Mutating a minibinder against an OmpA family protein

The target is an OmpA family protein from Thalassobaculum, possibly a single domain of it. The site spans a helix and a neighboring strand, where charged side chains surround a hydrophobic patch.

Target sequence: MPKRQEATPASAPVATTSSPAPQPSSQSASGDTTRIAFPGGQSQLPGDAAAKLDPVIAKLKEDSGLRLQLMAYANGDQDGANKARRLSLSRALAVRAYLIDNDIASTRMDVRALGNRADDGPADRVDLVVINR

Starting binder, 94 residues: QTLMDALREFVRAFRGFPELAEKAERLYERIKRIYLESGSLEEIKELLQEFLEKVVRYLEENDDDDDDDDEDDRIFDKALEFMDYLDRLAEERQ

Computed backbone of the complex, before any changes:
């Protein structure tokens, strides 16, 4: 099997879906990620979300060059993948709305609804990934 | 296959929701303008996310007896399909 390294888009591993590393754990060593866990089946922010979101909001207000990626997930088996994807979208949008209500510009945020594709950690969550410099 | 074709299909899904249909038509025109002027996929996705927040709020304010509403699910599925196209195009353009 010929292997093609260097192909940035998903050209190499399309046929073999067991790529183990593919996380958006990006370039700089893992940086600044905050996790908000959600009760199963719910898209409303949990009661402790503010305590976790406030430090992120403060950081974004201190440095206007920072951006935020909201990566949302929801638990689901193969038959529930579409429902999980829809729930993850609602979760990401709920976090986004909270940040807008706290004066974070919408142009600084990007939503990714990833459904049941969490590879590690809780399946029902939103990760807020701060993208610096 | 084209982004404008995909957007047309997404907007068409709102015909059964008069209030959302009006907002969807405005979204179509805003995205078309951005596409023609700058082609910025990031700005297009930002507008889509803003619109979807309004959609979710609208659906939550309406009576949702059981969440068995196939039209609500279709709207979300169409939105996710359009977001996937945008993300793929952004990867190809690098």
């Amino acid at each position: 099997m010929p292997k093609r390294q260097e192909a940035t888009p998903a050209s190499a591993p399309v046929a073999t879906t067991s790529s183990p590393a593919p996380q958006p754990s990006s370039q700089s060593a893992s940086g600044d990620t905050t996790r908000i866990a959600f009760p199963g089946g719910q898209s409303q922010l949990p009661g402790d979300a503010a305590a976790k979101l406030d430090p992120v909001i403060a950081k974004l207000k201190e440095d206007s060059g920072l951006r935020l990626q909201l990566m949302a997930y929801a638990n689901g088996d193969q038959d529930g993948a579409n429902k999980a994807r829809r729930l993850s979208l609602s979760r990401a949008l709920a976090v986004r709305a909270y940040l807008i209500d706290n004066d974070i510009a919408s142009t600084r945020m990007d939503v990714r609804a990833l459904g049941n594709r969490a590879d590690d950690g809780p399946a029902d969550r939103v990760d807020l990934v701060v993208i610096n410099r | 296959q084209t982004l404008m074709d995909a957007l047309r299909e997404f907007v068409r899904a709102f015909r059964g929701f008069p209030e959302l249909a009006e907002k969807a038509e405005r979204l179509y025109e805003r995205i078309k303008r951005i596409y023609l002027e700058s082609g910025s996929l990031e700005e297009i996705k930002e507008l889509l996310q803003e619109f979807l927040e309004k959609v979710v709020r609208y659906l939550e304010e309406n009576d949702d007896d059981d969440d068995d509403d196939d039209e609500d699910d279709r709207i979300f599925d169409k939105a996710l399909e359009f977001m996937d196209y945008l993300d793929r195009l952004a990867e190809e353009r690098q």

The binder meets this site with its third and fourth helices. All structures and binding outcomes here are computed, and none has been measured. Each candidate is compared with its parent, the best design so far.

Problem: Binder Leu52 grazes the target's Leu89 and Leu93. What happens with arginine in its place?

Solution: The candidate is predicted to bind far worse, and no reliable pose emerges. A charge is probably hard to accommodate beside two leucines.

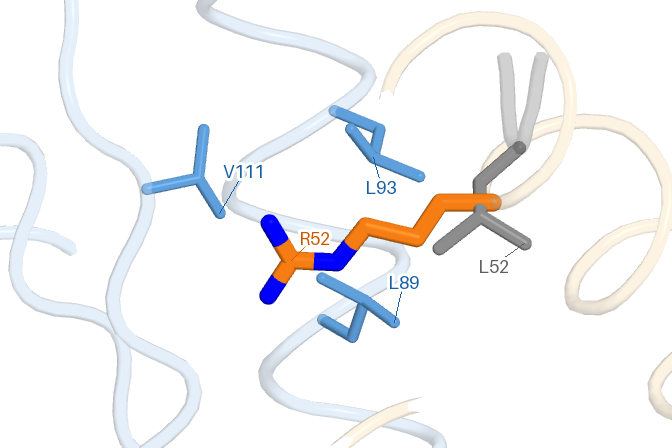
Arginine in place of Leu52 near target Leu89, Leu93 and Val111, with the old side chain gray, the new one orange and target residues blue. Dashes in these pictures mark polar contacts in a single prediction; the description keeps to bonds found in a majority of the models.

Problem: Binder Glu50 has only faint contact with target Arg96. What does threonine in its place do?

Solution: It is predicted to improve binding, and this candidate becomes the parent. Thr50 hydrogen-bonds to Arg96, suggesting that a short hydroxyl side chain is better positioned than the long acid. Binder Glu42 also gains a salt bridge to target Arg67.

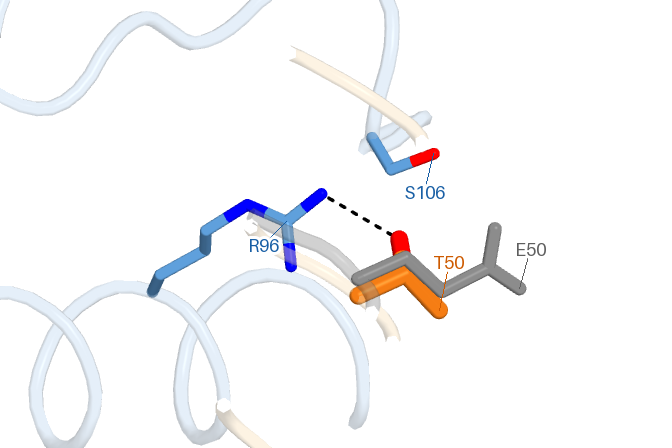
Threonine in place of Glu50, with target Arg96 and Ser106.

Problem: Binder Glu46 pairs with target Arg96, hydrogen-bonds to Ser106 and rests against Ser106 and Thr107. What follows from histidine in place of Glu46, together with tryptophan in place of Thr50, Arg96's hydrogen-bond partner?

Solution: The pair is predicted to impair binding. Both rings only brush the target, and binder Lys45 and Gln49 lose their hydrogen bonds to the backbone of target Val111. Bulk may fit poorly here, though neither mutation can be blamed alone.

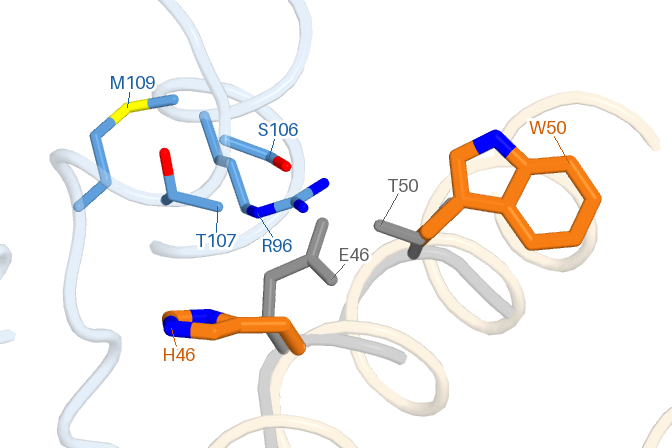
Histidine in place of Glu46 and tryptophan in place of Thr50, with target Arg96, Ser106 and Thr107.

Problem: In the parent, Thr50 bonds to target Arg96 and Leu52 lies against target Leu93. How does it fare with serine in place of Thr50 and phenylalanine in place of Leu52?

Solution: Predicted binding is about the same, so the parent stays. Serine preserves the hydrogen bond, and phenylalanine reaches both Leu89 and Leu93. Binder Gln49 trades its bond to the Val111 backbone for one to Arg96.

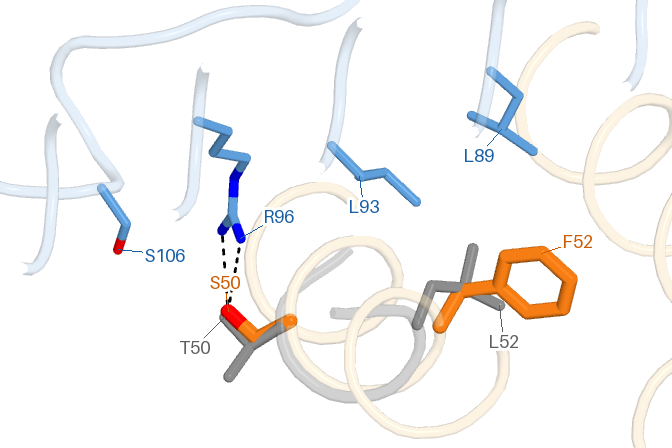
Serine in place of Thr50 and phenylalanine in place of Leu52, with target Leu89, Leu93 and Arg96.

Problem: What about phenylalanine alone in place of Leu52, the binder's contact with target Leu93?

Solution: Again the candidate is predicted to bind about as well as the parent. The ring adds contact with Leu89 to no evident benefit, so leucine seems sufficient. The serine was apparently neutral too.

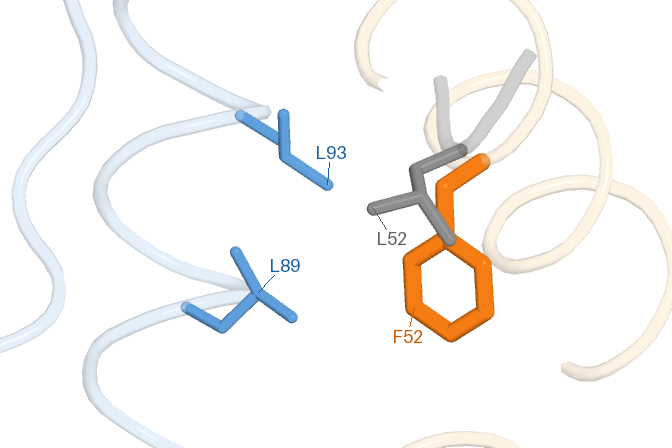
Phenylalanine in place of Leu52, with target Leu89 and Leu93.

Problem: Binder Gln49 lies against target Arg96 and Val111 and bonds to the Val111 backbone, while Glu60 skims target Ser43. What comes of leucine in place of Gln49 and arginine in place of Glu60?

Solution: This candidate is predicted to bind better, and both mutations are carried forward. Leu49 gives up the hydrogen bond but nestles against Leu93, Arg96 and Val111, while Arg60 makes no lasting contact. Covering the hydrophobic patch is the likelier explanation, although the mutations are not separated.

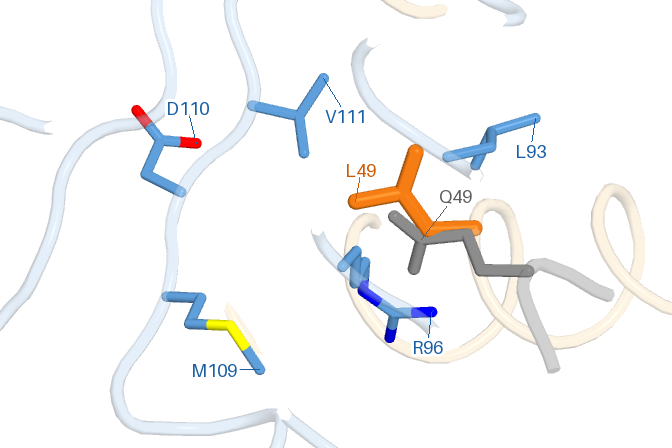
Leucine in place of Gln49, with target Leu93, Arg96 and Val111.

Problem: Gln94, at the binder's end, has no stable contact with the target. Does aspartate in its place matter?

Solution: Predicted binding hardly changes. The aspartate finds no partner either, and the parent is kept.

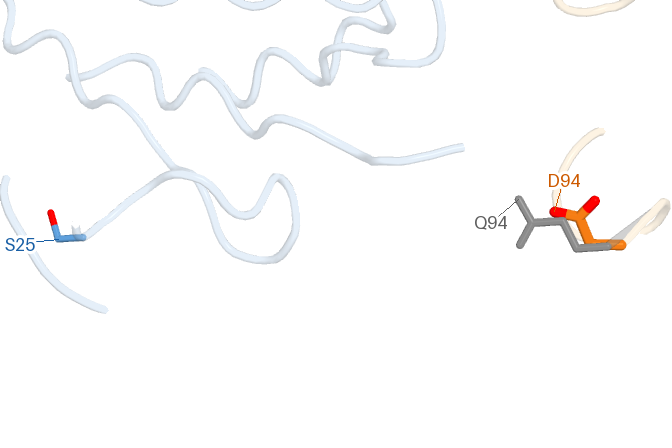
Aspartate in place of Gln94, with target Ser25.

Problem: Binder Arg60 has no regular partner on the target. What is the effect of valine in its place?

Solution: The two are predicted to bind much alike, so arginine stays. Valine also stays clear of the target, which suggests that the earlier gain does not need a positive charge here.

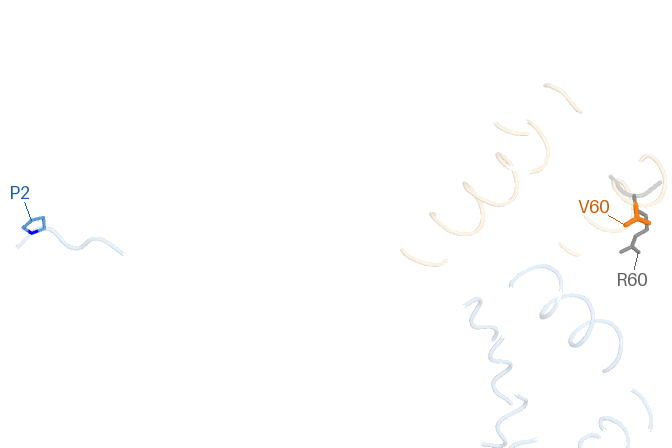
Valine in place of Arg60, with target Pro2.

Problem: Binder Asp84 forms a salt bridge with target Arg85. What happens with threonine in its place?

Solution: Binding is predicted to hold about steady, and the parent remains. Thr84 hydrogen-bonds to Arg85, which may substitute for the charge pair. Binder Glu53 loses contact with target Leu93.

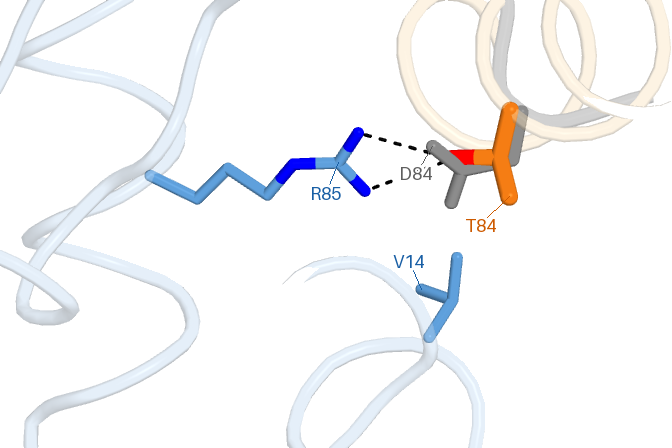
Threonine in place of Asp84, with target Val14 and Arg85 and the old binder laid onto the new pose.

Problem: Binder Leu52 still sits against target Leu93. What does alanine in its place do?

Solution: It is predicted to impair binding greatly. Alanine scarcely reaches Leu93, binder Glu53 loses that contact, and binder Asp87 loses its salt bridge to target Arg112. Taken with the arginine and phenylalanine results, this suggests that position 52 needs a sizeable hydrophobic side chain.

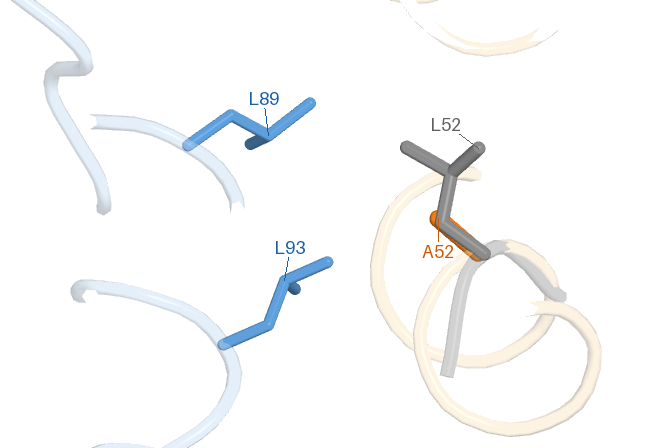
Alanine in place of Leu52, with target Leu89 and Leu93.

Problem: Binder Glu42 pairs with target Arg67. What follows from aspartate in its place?

Solution: Predicted binding is essentially unchanged, and glutamate stays. The shorter acid loses the salt bridge, so that pairing probably contributes little.

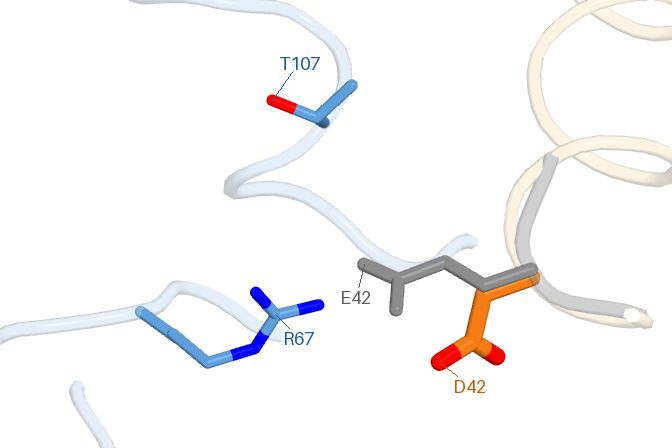
Aspartate in place of Glu42, with target Arg67 and Thr107.

Problem: Binder Leu80 rests on target Arg85, Arg86 and Leu89, while Asp87 pairs with target Arg112 near the like-charged Asp110. What if tryptophan stands in place of both Leu80 and Asp87?

Solution: The candidate is predicted to bind far worse. Trp80 meets Arg85 and Ala113, Trp87 lies on Arg112, and the binder shifts. New contacts form elsewhere, but Lys45 and Thr50 lose their hydrogen bonds to the target. The rings may be too large for the original fit, though their separate effects are unknown.

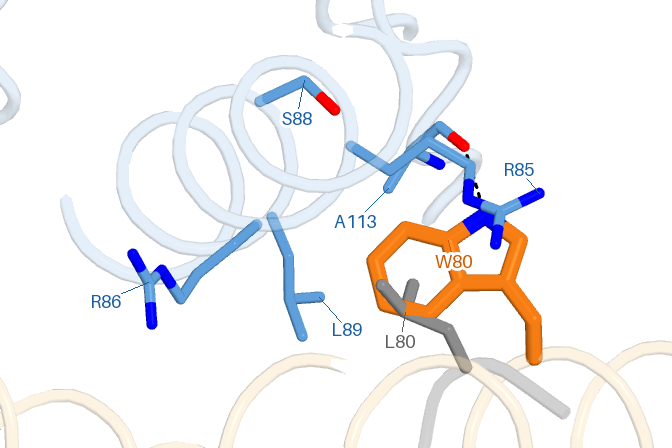
Tryptophan in place of Leu80, with target Arg85, Arg86, Leu89 and Ala113.

Problem: Binder Leu49 covers target Leu93, Arg96 and Val111, and Leu52 also meets Leu93. What comes of proline in place of Leu49 with phenylalanine in place of Leu52?

Solution: Together they are predicted to impair binding severely. The binder moves, Pro49 loses Leu93 and Phe52 only grazes it. Binder Lys45 loses its bonds to target Asp110 and Val111. Since an earlier parent tolerates Phe52, the likelier cause is proline, which tends to distort helices.

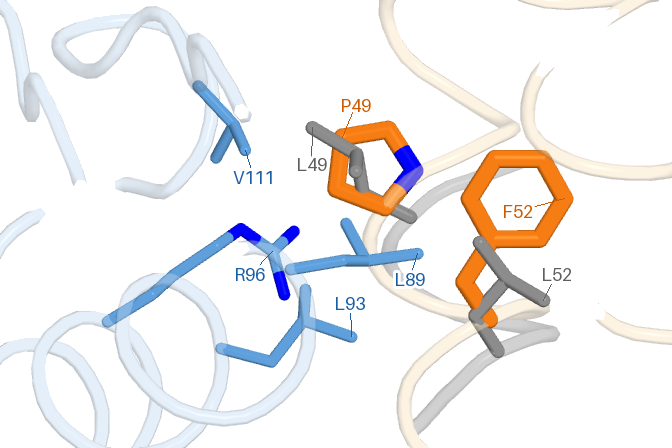
Proline in place of Leu49 and phenylalanine in place of Leu52, with target Leu89, Leu93, Arg96 and Val111.

Problem: Binder Asp72 has no persistent contact with the target. What does glycine in its place do?

Solution: It is predicted to leave binding much as it is. Glycine makes no contact either, and the parent stands.

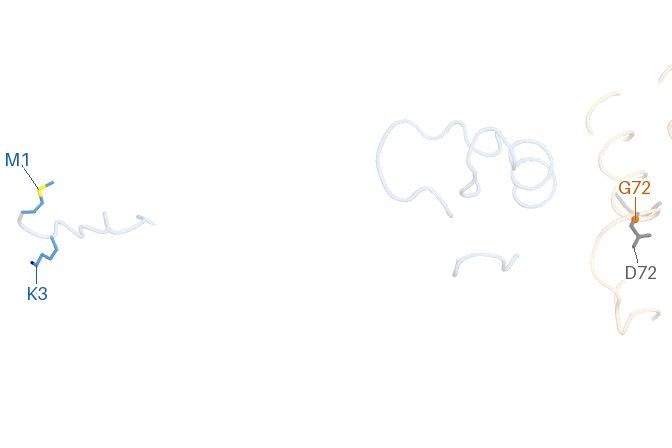
Glycine in place of Asp72, with target Met1 and Lys3.

Problem: Binder Glu46 now hydrogen-bonds to target Ser106 and lies against Ser106 and Thr107. What happens with alanine in its place?

Solution: The candidate is predicted to bind better and becomes the parent. Ala46 still touches both residues, its backbone hydrogen-bonds to target Arg96, and binder Glu53 now rests against that arginine. A small side chain may let the helix settle closer.

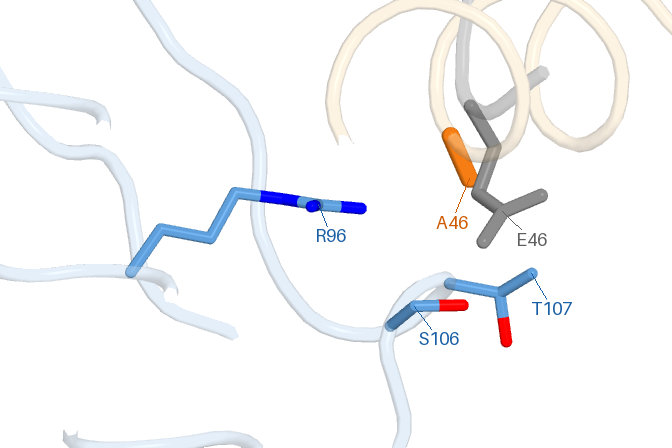
Alanine in place of Glu46, with target Arg96, Ser106 and Thr107.

Problem: Binder Leu86 makes no consistent contact with the target. Does valine in its place matter?

Solution: Predicted binding is about equal, probably because valine also lies outside the interface. Leucine stays.

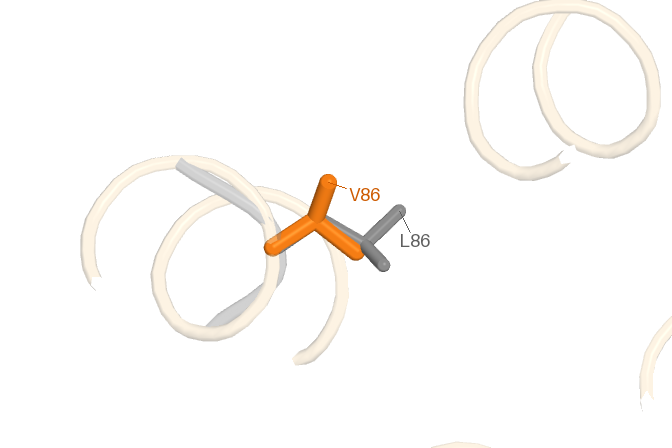
Valine in place of Leu86, with no target residue near enough to draw.

The best design carries Ala46, Leu49, Thr50 and Arg60. It is predicted to bind far better than the starting binder, with a confidently modelled interface.

Final sequence: QTLMDALREFVRAFRGFPELAEKAERLYERIKRIYLESGSLEEIKALLLTFLEKVVRYLRENDDDDDDDDEDDRIFDKALEFMDYLDRLAEERQ

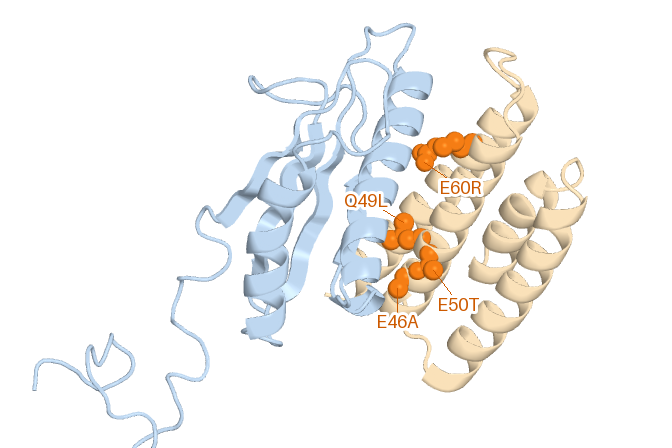
The final complex, with the target pale blue, the binder pale orange and side chains that differ from the start as orange spheres.

What does this target want? The predictions favor hydrophobic cover for its Leu89, Leu93 and Val111, supplied by leucine at binder position 49, leucine or phenylalanine at 52, and Leu80 and Met83. Around target Arg96, they favor a small residue at 46 and a short hydroxyl side chain at 50.

Charge pairs border this patch. Binder Lys45 meets target Asp110, Glu53 meets Arg96, Asp73 and Asp77 meet Arg86, and Asp87 meets Arg112, though none is tested alone. The salt bridges from positions 42 and 84 appear dispensable, and positions 60, 72, 86 and 94 tolerate the changes tried.

The predictions argue against arginine or alanine at 52 and, less certainly because these mutations come in pairs, against proline at 49 and bulky rings at 46, 50, 80 and 87.